# A minibinder against the tyrosine loop of a Rufibacter nuclease

A tyrosine in a loop was the most distinctive residue of this site on the target, a nuclease from Rufibacter. The binder was a helical protein of 93 residues. All structures and effects described here came from computation, not experiment.

Target sequence: MEDILSKLEEAAQGLWVMSETDAALEVVNIGAVYQNGFSAEILVQLLELPSSKPVEIQEVTYFFRNMTSVREGASEEKVLEAKRFQELVELLSSQLKDVKAYRVGQTRIDAYLLGWTSDGQLAGLKTQLVET

Starting binder sequence: QSLLDILKEILEIQAQILEKRGMSGVEGVERVLENAGSNERLYIVTAFQIAVDIGASSEAQAAAEALFDAKTEKDKKKYAEELKQALKRDLNN

Predicted structure:
């Protein structure tokens, strides 16, 4: 079984998620998490955060929607970057079961792109956003 | 008996309840047992998830919640033992 986390690390290297700040995408492995009944509330508890911490759940394609598209006339650099994000979304969606984007917090958001590996690990990528 | 040992016993009992009742989830419990290592938080959260999933007795769910909220090793051991005993009763019903 090939190591999906190594594939994700390679695919994400040098990519920056842009909001009011720029942030890299880092590999995260939460561990062997029981999948039945998993929820945002369980994630908050696993992260040892207050139970009141807000979480918004999005499809991964929606989360990356502005990073995977280019406008007409975009620079070659922008086109290549969008293609890398498209490939990253495909990798996440194809290699992880039930992958979602979990946006934890408000204004300063920790965004977790997580799903289950074939051996039952809840894993994926983490980045940060600032949205005012 | 260490807290980790008690937590593993809890998950083993929960797997037996799932199997006896024909519910899915046994494989998921087994993966946690095989792969969570010494990460007590994973076991505690899993025990709570399964207690809710199986519709455990009010006694078992209260113990699972108390374990979930416990701050000290002593309290964690106390509530883990209470949960284990409640689940043993649930298994026999």

At the start, binder residues Val29 and Val32 of helix 2 and Thr46, Gln49 and Ile50 of helix 3 surrounded target Tyr34, with hydrogen bonds from Gln49 and Asp53. Binder Arg41, Val45 and Phe68 met a neighbouring target helix bearing Ile42, Gln45 and Leu46. Each mutant was made from the working design, the best so far, and compared with it.

## The loop-facing surface and outlying positions

Judged against the working design, tyrosine in place of Asn35 conferred essentially no change in predicted binding. Both side chains at this helix 2 position only grazed target Ala32, Asp119 and Gln121, so the ring apparently found nothing more to hold. Asn35 stayed.

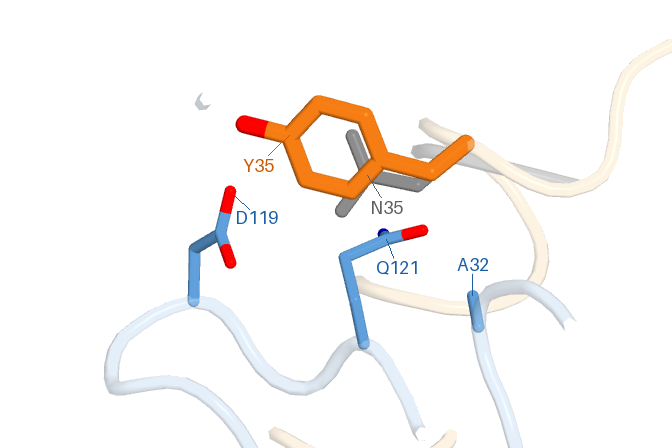
Tyrosine (orange) in place of binder Asn35 (gray), with target Ala32, Asp119 and Gln121 in blue. Here and below, any dashes link polar atoms that lie close in one sampled model; some don't hold up in repeat predictions, and the text doesn't count them.

For modelled binding, glutamate in place of Leu42 was harmful. The leucine, on helix 3, had lightly touched target Ile30, Gly31, Ala32, Val33 and Leu46, whereas the mutant could not be placed reliably on the target. A charge probably suited this largely nonpolar patch poorly, and the leucine was kept.

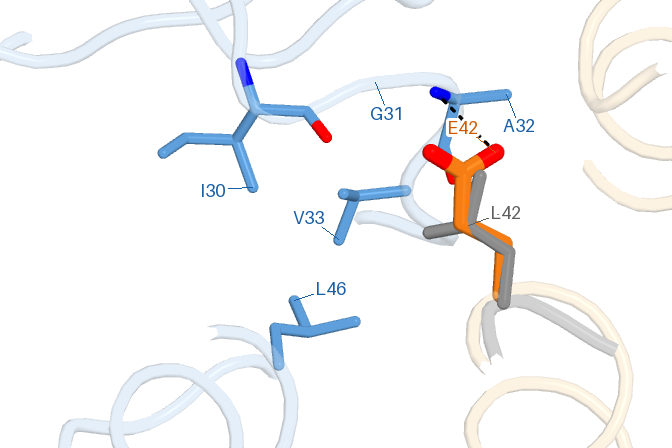
Glutamate in place of binder Leu42, with target Ile30 to Val33 and Leu46.

Introducing glutamine in place of Asn92 left predicted affinity about the same. Neither amide made lasting contact with the target from this position on helix 5, and the replacement was not kept.

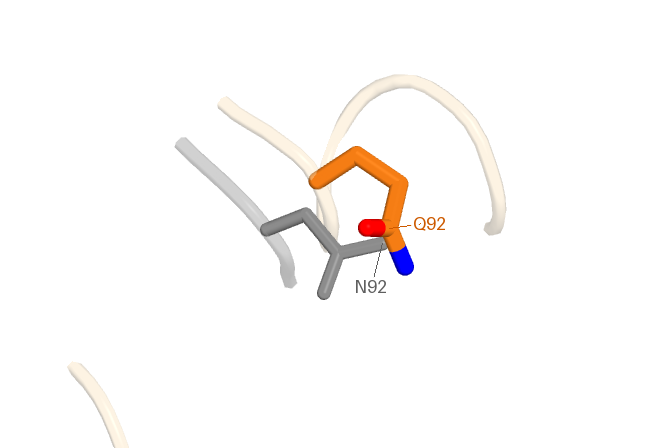
Glutamine in place of binder Asn92, with no target residue near enough to show.

Carrying leucine in place of Gly25 and tyrosine in place of Val29, the modelled complex appeared less stable. Gly25, in a binder loop, had skimmed target Tyr34, and Val29 had rested against it. The mutant gave no dependable binding arrangement and was dropped. Added bulk may have crowded the target tyrosine, or the binder loop may have needed glycine's flexibility; the two replacements were not separated.

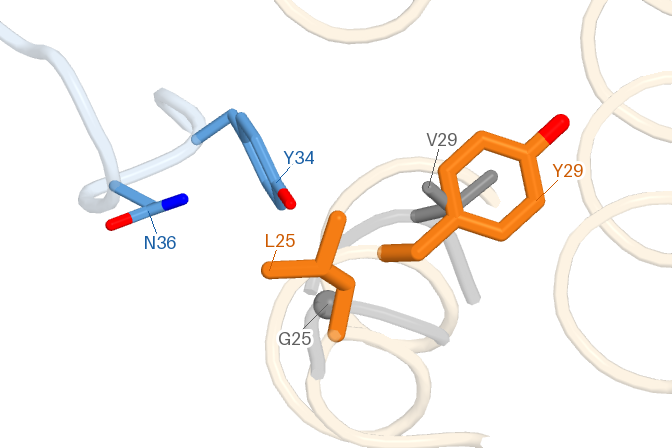
Leucine and tyrosine in place of binder Gly25 and Val29, with target Tyr34 and Asn36.

## Helices 2 and 3 across the target loop and helix

Relative to the working design, lysine in place of Arg41 improved predicted binding. The arginine, on helix 3, had hydrogen-bonded to target Gln45, while the lysine lay against target Leu46. Two hydrogen bonds appeared elsewhere, from binder Gln49 to the backbone of target Asn36 and from the backbone of binder Phe68 to target Gln45. The slimmer side chain may have let the surfaces settle together. Lys41 was carried forward.

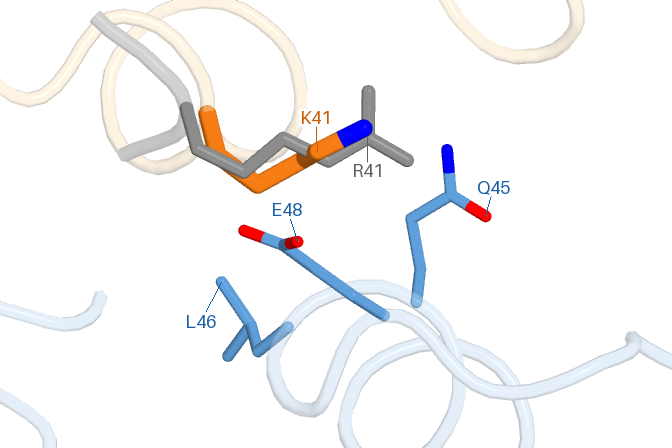
Lysine in place of binder Arg41, with target Gln45, Leu46 and Glu48.

Methionine in place of Asn35, together with tryptophan in place of Ile50, was detrimental to computed binding. Met35 settled against target Ala32 and Gln121, binder Arg31 gained a hydrogen bond to the backbone of target Asp119, and binder Lys41 reached target Glu48. Trp50, however, only brushed target Tyr34, where isoleucine had fitted closely. That loss may have outweighed the gains, though neither replacement was tested alone. Both were discarded.

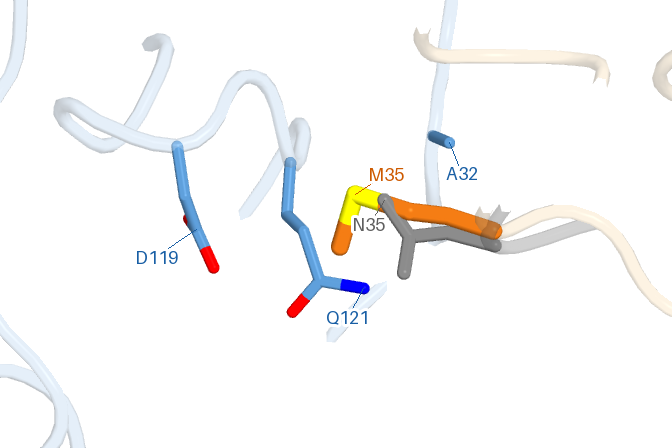
Methionine in place of binder Asn35, with target Ala32, Asp119 and Gln121.

Introducing serine in place of Asn35 and methionine in place of Val45 lowered predicted affinity sharply. Ser35 remained peripheral, and Met45 kept valine's target partners, Ile42, Gln45 and Leu46. Binder Phe68 lost both its contact with target Ile42 and its backbone hydrogen bond to Gln45, perhaps displaced by the longer methionine. A new salt bridge from binder Lys41 to target Glu48 did not compensate, and the pair was set aside.

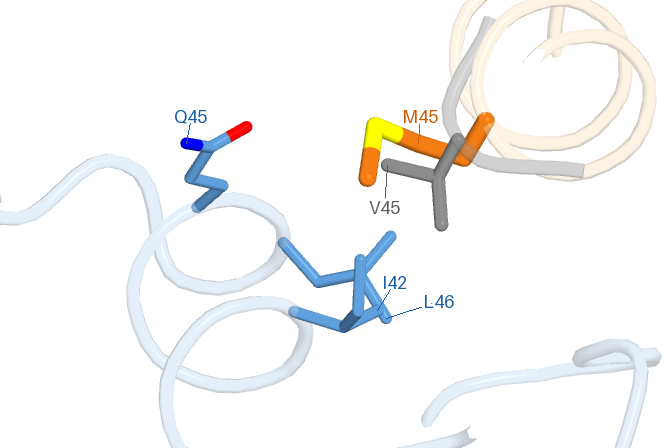
Methionine in place of binder Val45, with target Ile42, Gln45 and Leu46.

## The pocket around target Tyr34

With glutamate in place of Ile50, the computed complex appeared less stable than the working design. Close contact with target Tyr34 dwindled to a graze, although binder Leu42 gained contact with target Val33. A carboxylate was probably a poor substitute for a branched hydrocarbon beside the ring. Ile50 remained.

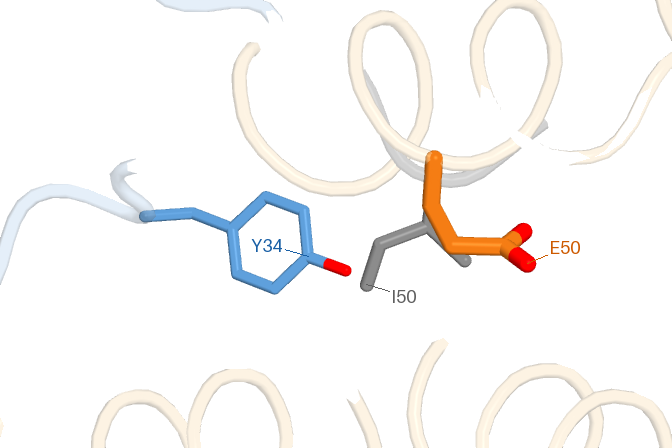
Glutamate in place of binder Ile50, with target Tyr34.

Judged against the working design, phenylalanine in place of Gln49 conferred greatly diminished predicted binding. The glutamine had hydrogen-bonded to the target backbone at Tyr34 and Asn36 while leaning on Tyr34 and Ile42. Phenylalanine is bulkier and its side chain cannot make those bonds, which may be why no convincing complex emerged. Gln49 was retained.

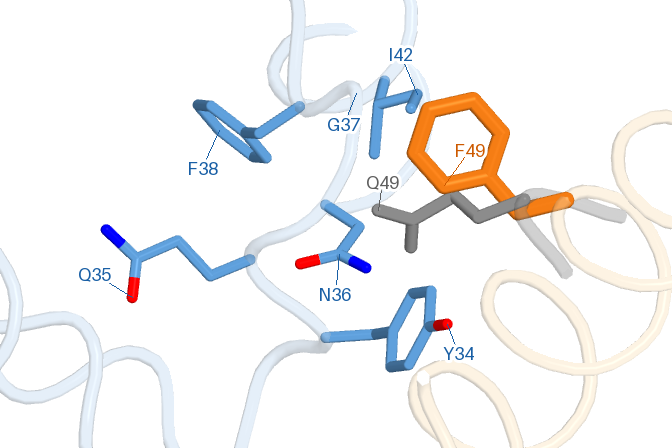
Phenylalanine in place of binder Gln49, with target Tyr34 to Phe38 and Ile42.

For predicted binding, leucine in place of Val29 was inconsequential. Leucine touched target Tyr34 more lightly than valine had, suggesting that a snug fit from this helix 2 position mattered little. The working design kept valine.

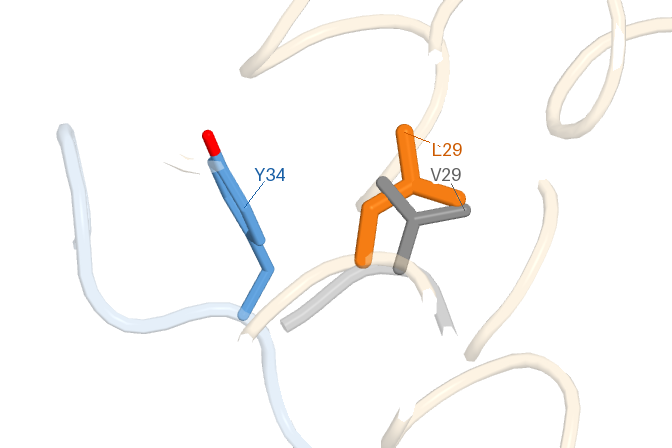
Leucine in place of binder Val29, with target Tyr34.

Introducing arginine in place of Leu18 and valine in place of Asn35 greatly lowered expected affinity. Arg18, on helix 1, hydrogen-bonded to target Tyr34, which leucine had scarcely reached. Val35 rested on target Ala32, and binder Arg31 bonded to the backbone of target Asp119. These added contacts did not explain the decline, and neither replacement was kept.

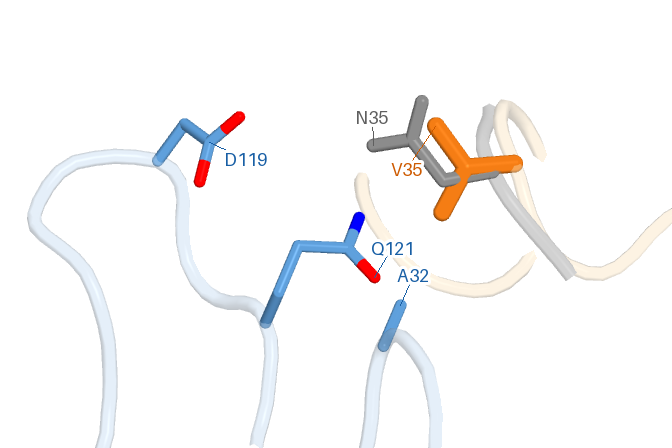
Valine in place of binder Asn35, with target Ala32, Asp119 and Gln121.

Carrying lysine in place of Leu42 and valine in place of Gln49, the modelled complex appeared far less stable. Lys42 hydrogen-bonded to the backbone of target Ile30. Val49 lay against target Tyr34, Gly37 and Ile42 but lacked glutamine's bonds to the loop backbone, and binder Phe68 lost its bond to target Gln45. Nonpolar contact seemed unable to stand in for the amide, although the charge at position 42 could also have contributed. The mutant was dropped.

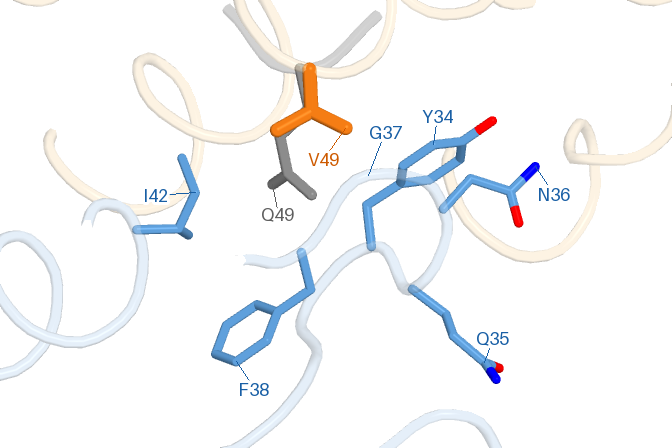
Valine in place of binder Gln49, with target Tyr34 to Phe38 and Ile42.

## The acidic edges of the site

Compared with the working design, arginine in place of Glu65 conferred improved predicted binding. The glutamate, on helix 4, had no persistent target partner, whereas arginine formed a salt bridge with target Glu41. Its length and opposite charge probably brought this acid into the interface. Arg65 joined the working design.

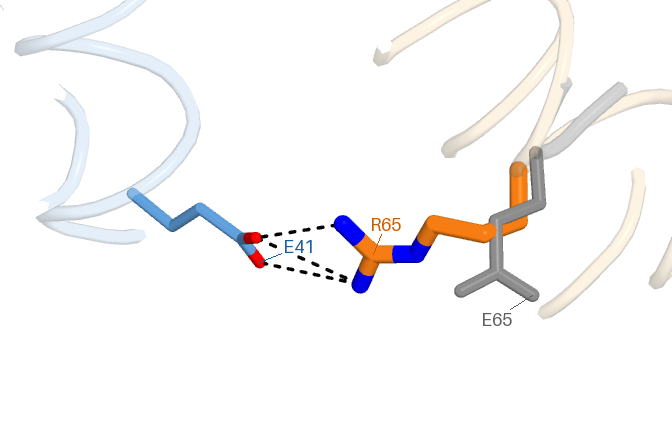
Arginine in place of binder Glu65, with target Glu41.

For computed binding, leucine in place of Arg31 with alanine in place of Thr46 was beneficial. Arg31 had by then only skirted target Ala32 and Ser118 to Gly120, while Leu31 sat against Asp119. Ala46 touched target Tyr34 less than threonine had, but binder Asp53 gained close contact with target Tyr34 and Asn36; binder Lys41 lost its contact with target Gln45. Leucine may have fitted better, or alanine may have made room for the loop, so neither could be credited alone. Both were carried forward.

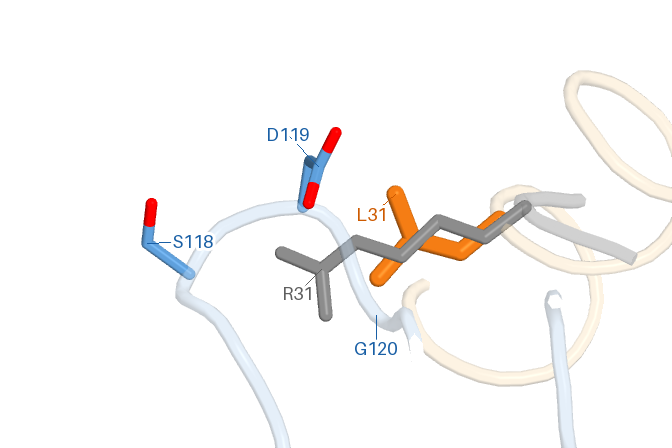
Leucine in place of binder Arg31, with target Ser118, Asp119 and Gly120.

## The nonpolar face of helix 3

Introducing isoleucine in place of Leu42 kept predicted affinity about level. Leucine now lay against target Gly31 and Ala32, and isoleucine added Val33. However, binder Phe48 eased off target Ile42, and binder Asp53 lost its packing against target Tyr34. The changes plausibly cancelled, and Leu42 stayed.

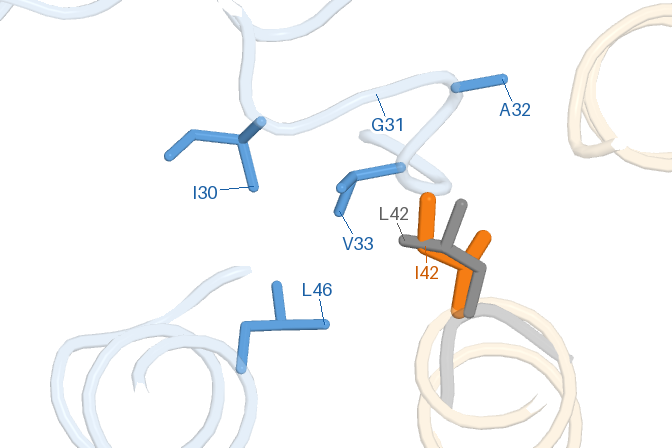
Isoleucine in place of binder Leu42, with target Ile30 to Val33 and Leu46.

With leucine in place of Val45, the modelled complex appeared less stable. Both residues met target Ile42, Gln45 and Leu46, but packing was lost between binder Lys41 and target Glu48, and between binder Asp53 and target Tyr34. As with methionine, a larger side chain here may have propped the surfaces apart. Val45 was retained.

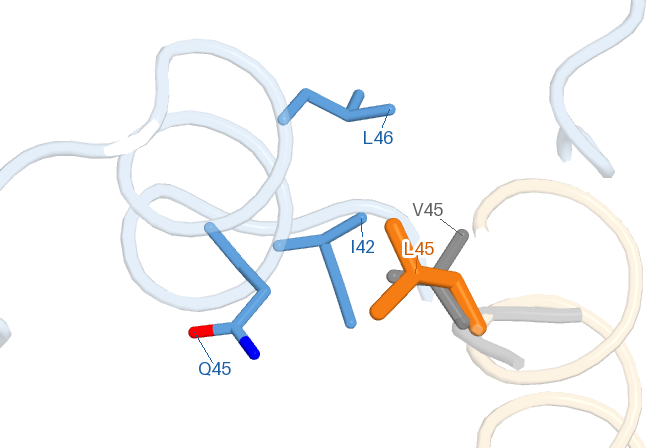
Leucine in place of binder Val45, with target Ile42, Gln45 and Leu46.

## The whole interface

The best design carried leucine in place of Arg31, lysine in place of Arg41, alanine in place of Thr46 and arginine in place of Glu65. Its interface was modelled with confidence, and its predicted binding was far better than that of the starting binder.

Final binder sequence: QSLLDILKEILEIQAQILEKRGMSGVEGVELVLENAGSNEKLYIVAAFQIAVDIGASSEAQAAARALFDAKTEKDKKKYAEELKQALKRDLNN

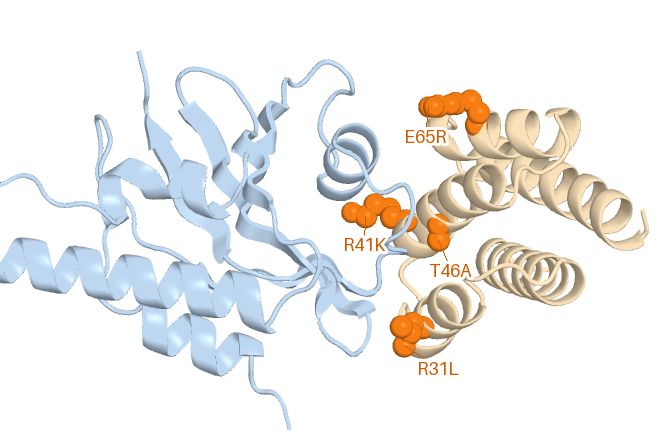
The final complex, with the target pale blue, the binder pale orange and side chains that differ from the start as orange spheres.

The predictions favored a binder that held target Tyr34 with the branched nonpolar side chains of Val32 and Ile50, and hydrogen-bonded to its loop through Gln49 and Asp53. Along the target helix, they favored a compact binder Val45 supported by aromatic Phe48 and Phe68, with Lys41 and Arg65 paired to target Glu48 and Glu41, respectively. Binder position 42 suited leucine or isoleucine, and Leu31 and Ala46 were favored as a pair. No mutant at binder position 35 brought a gain.

The predictions argued against glutamate at binder positions 42 and 50, anything larger than valine at 45, and loss of the amide at 49. Tryptophan at 50, arginine at 18 and combined bulk at 25 and 29 also warranted caution, though that evidence came only from paired replacements.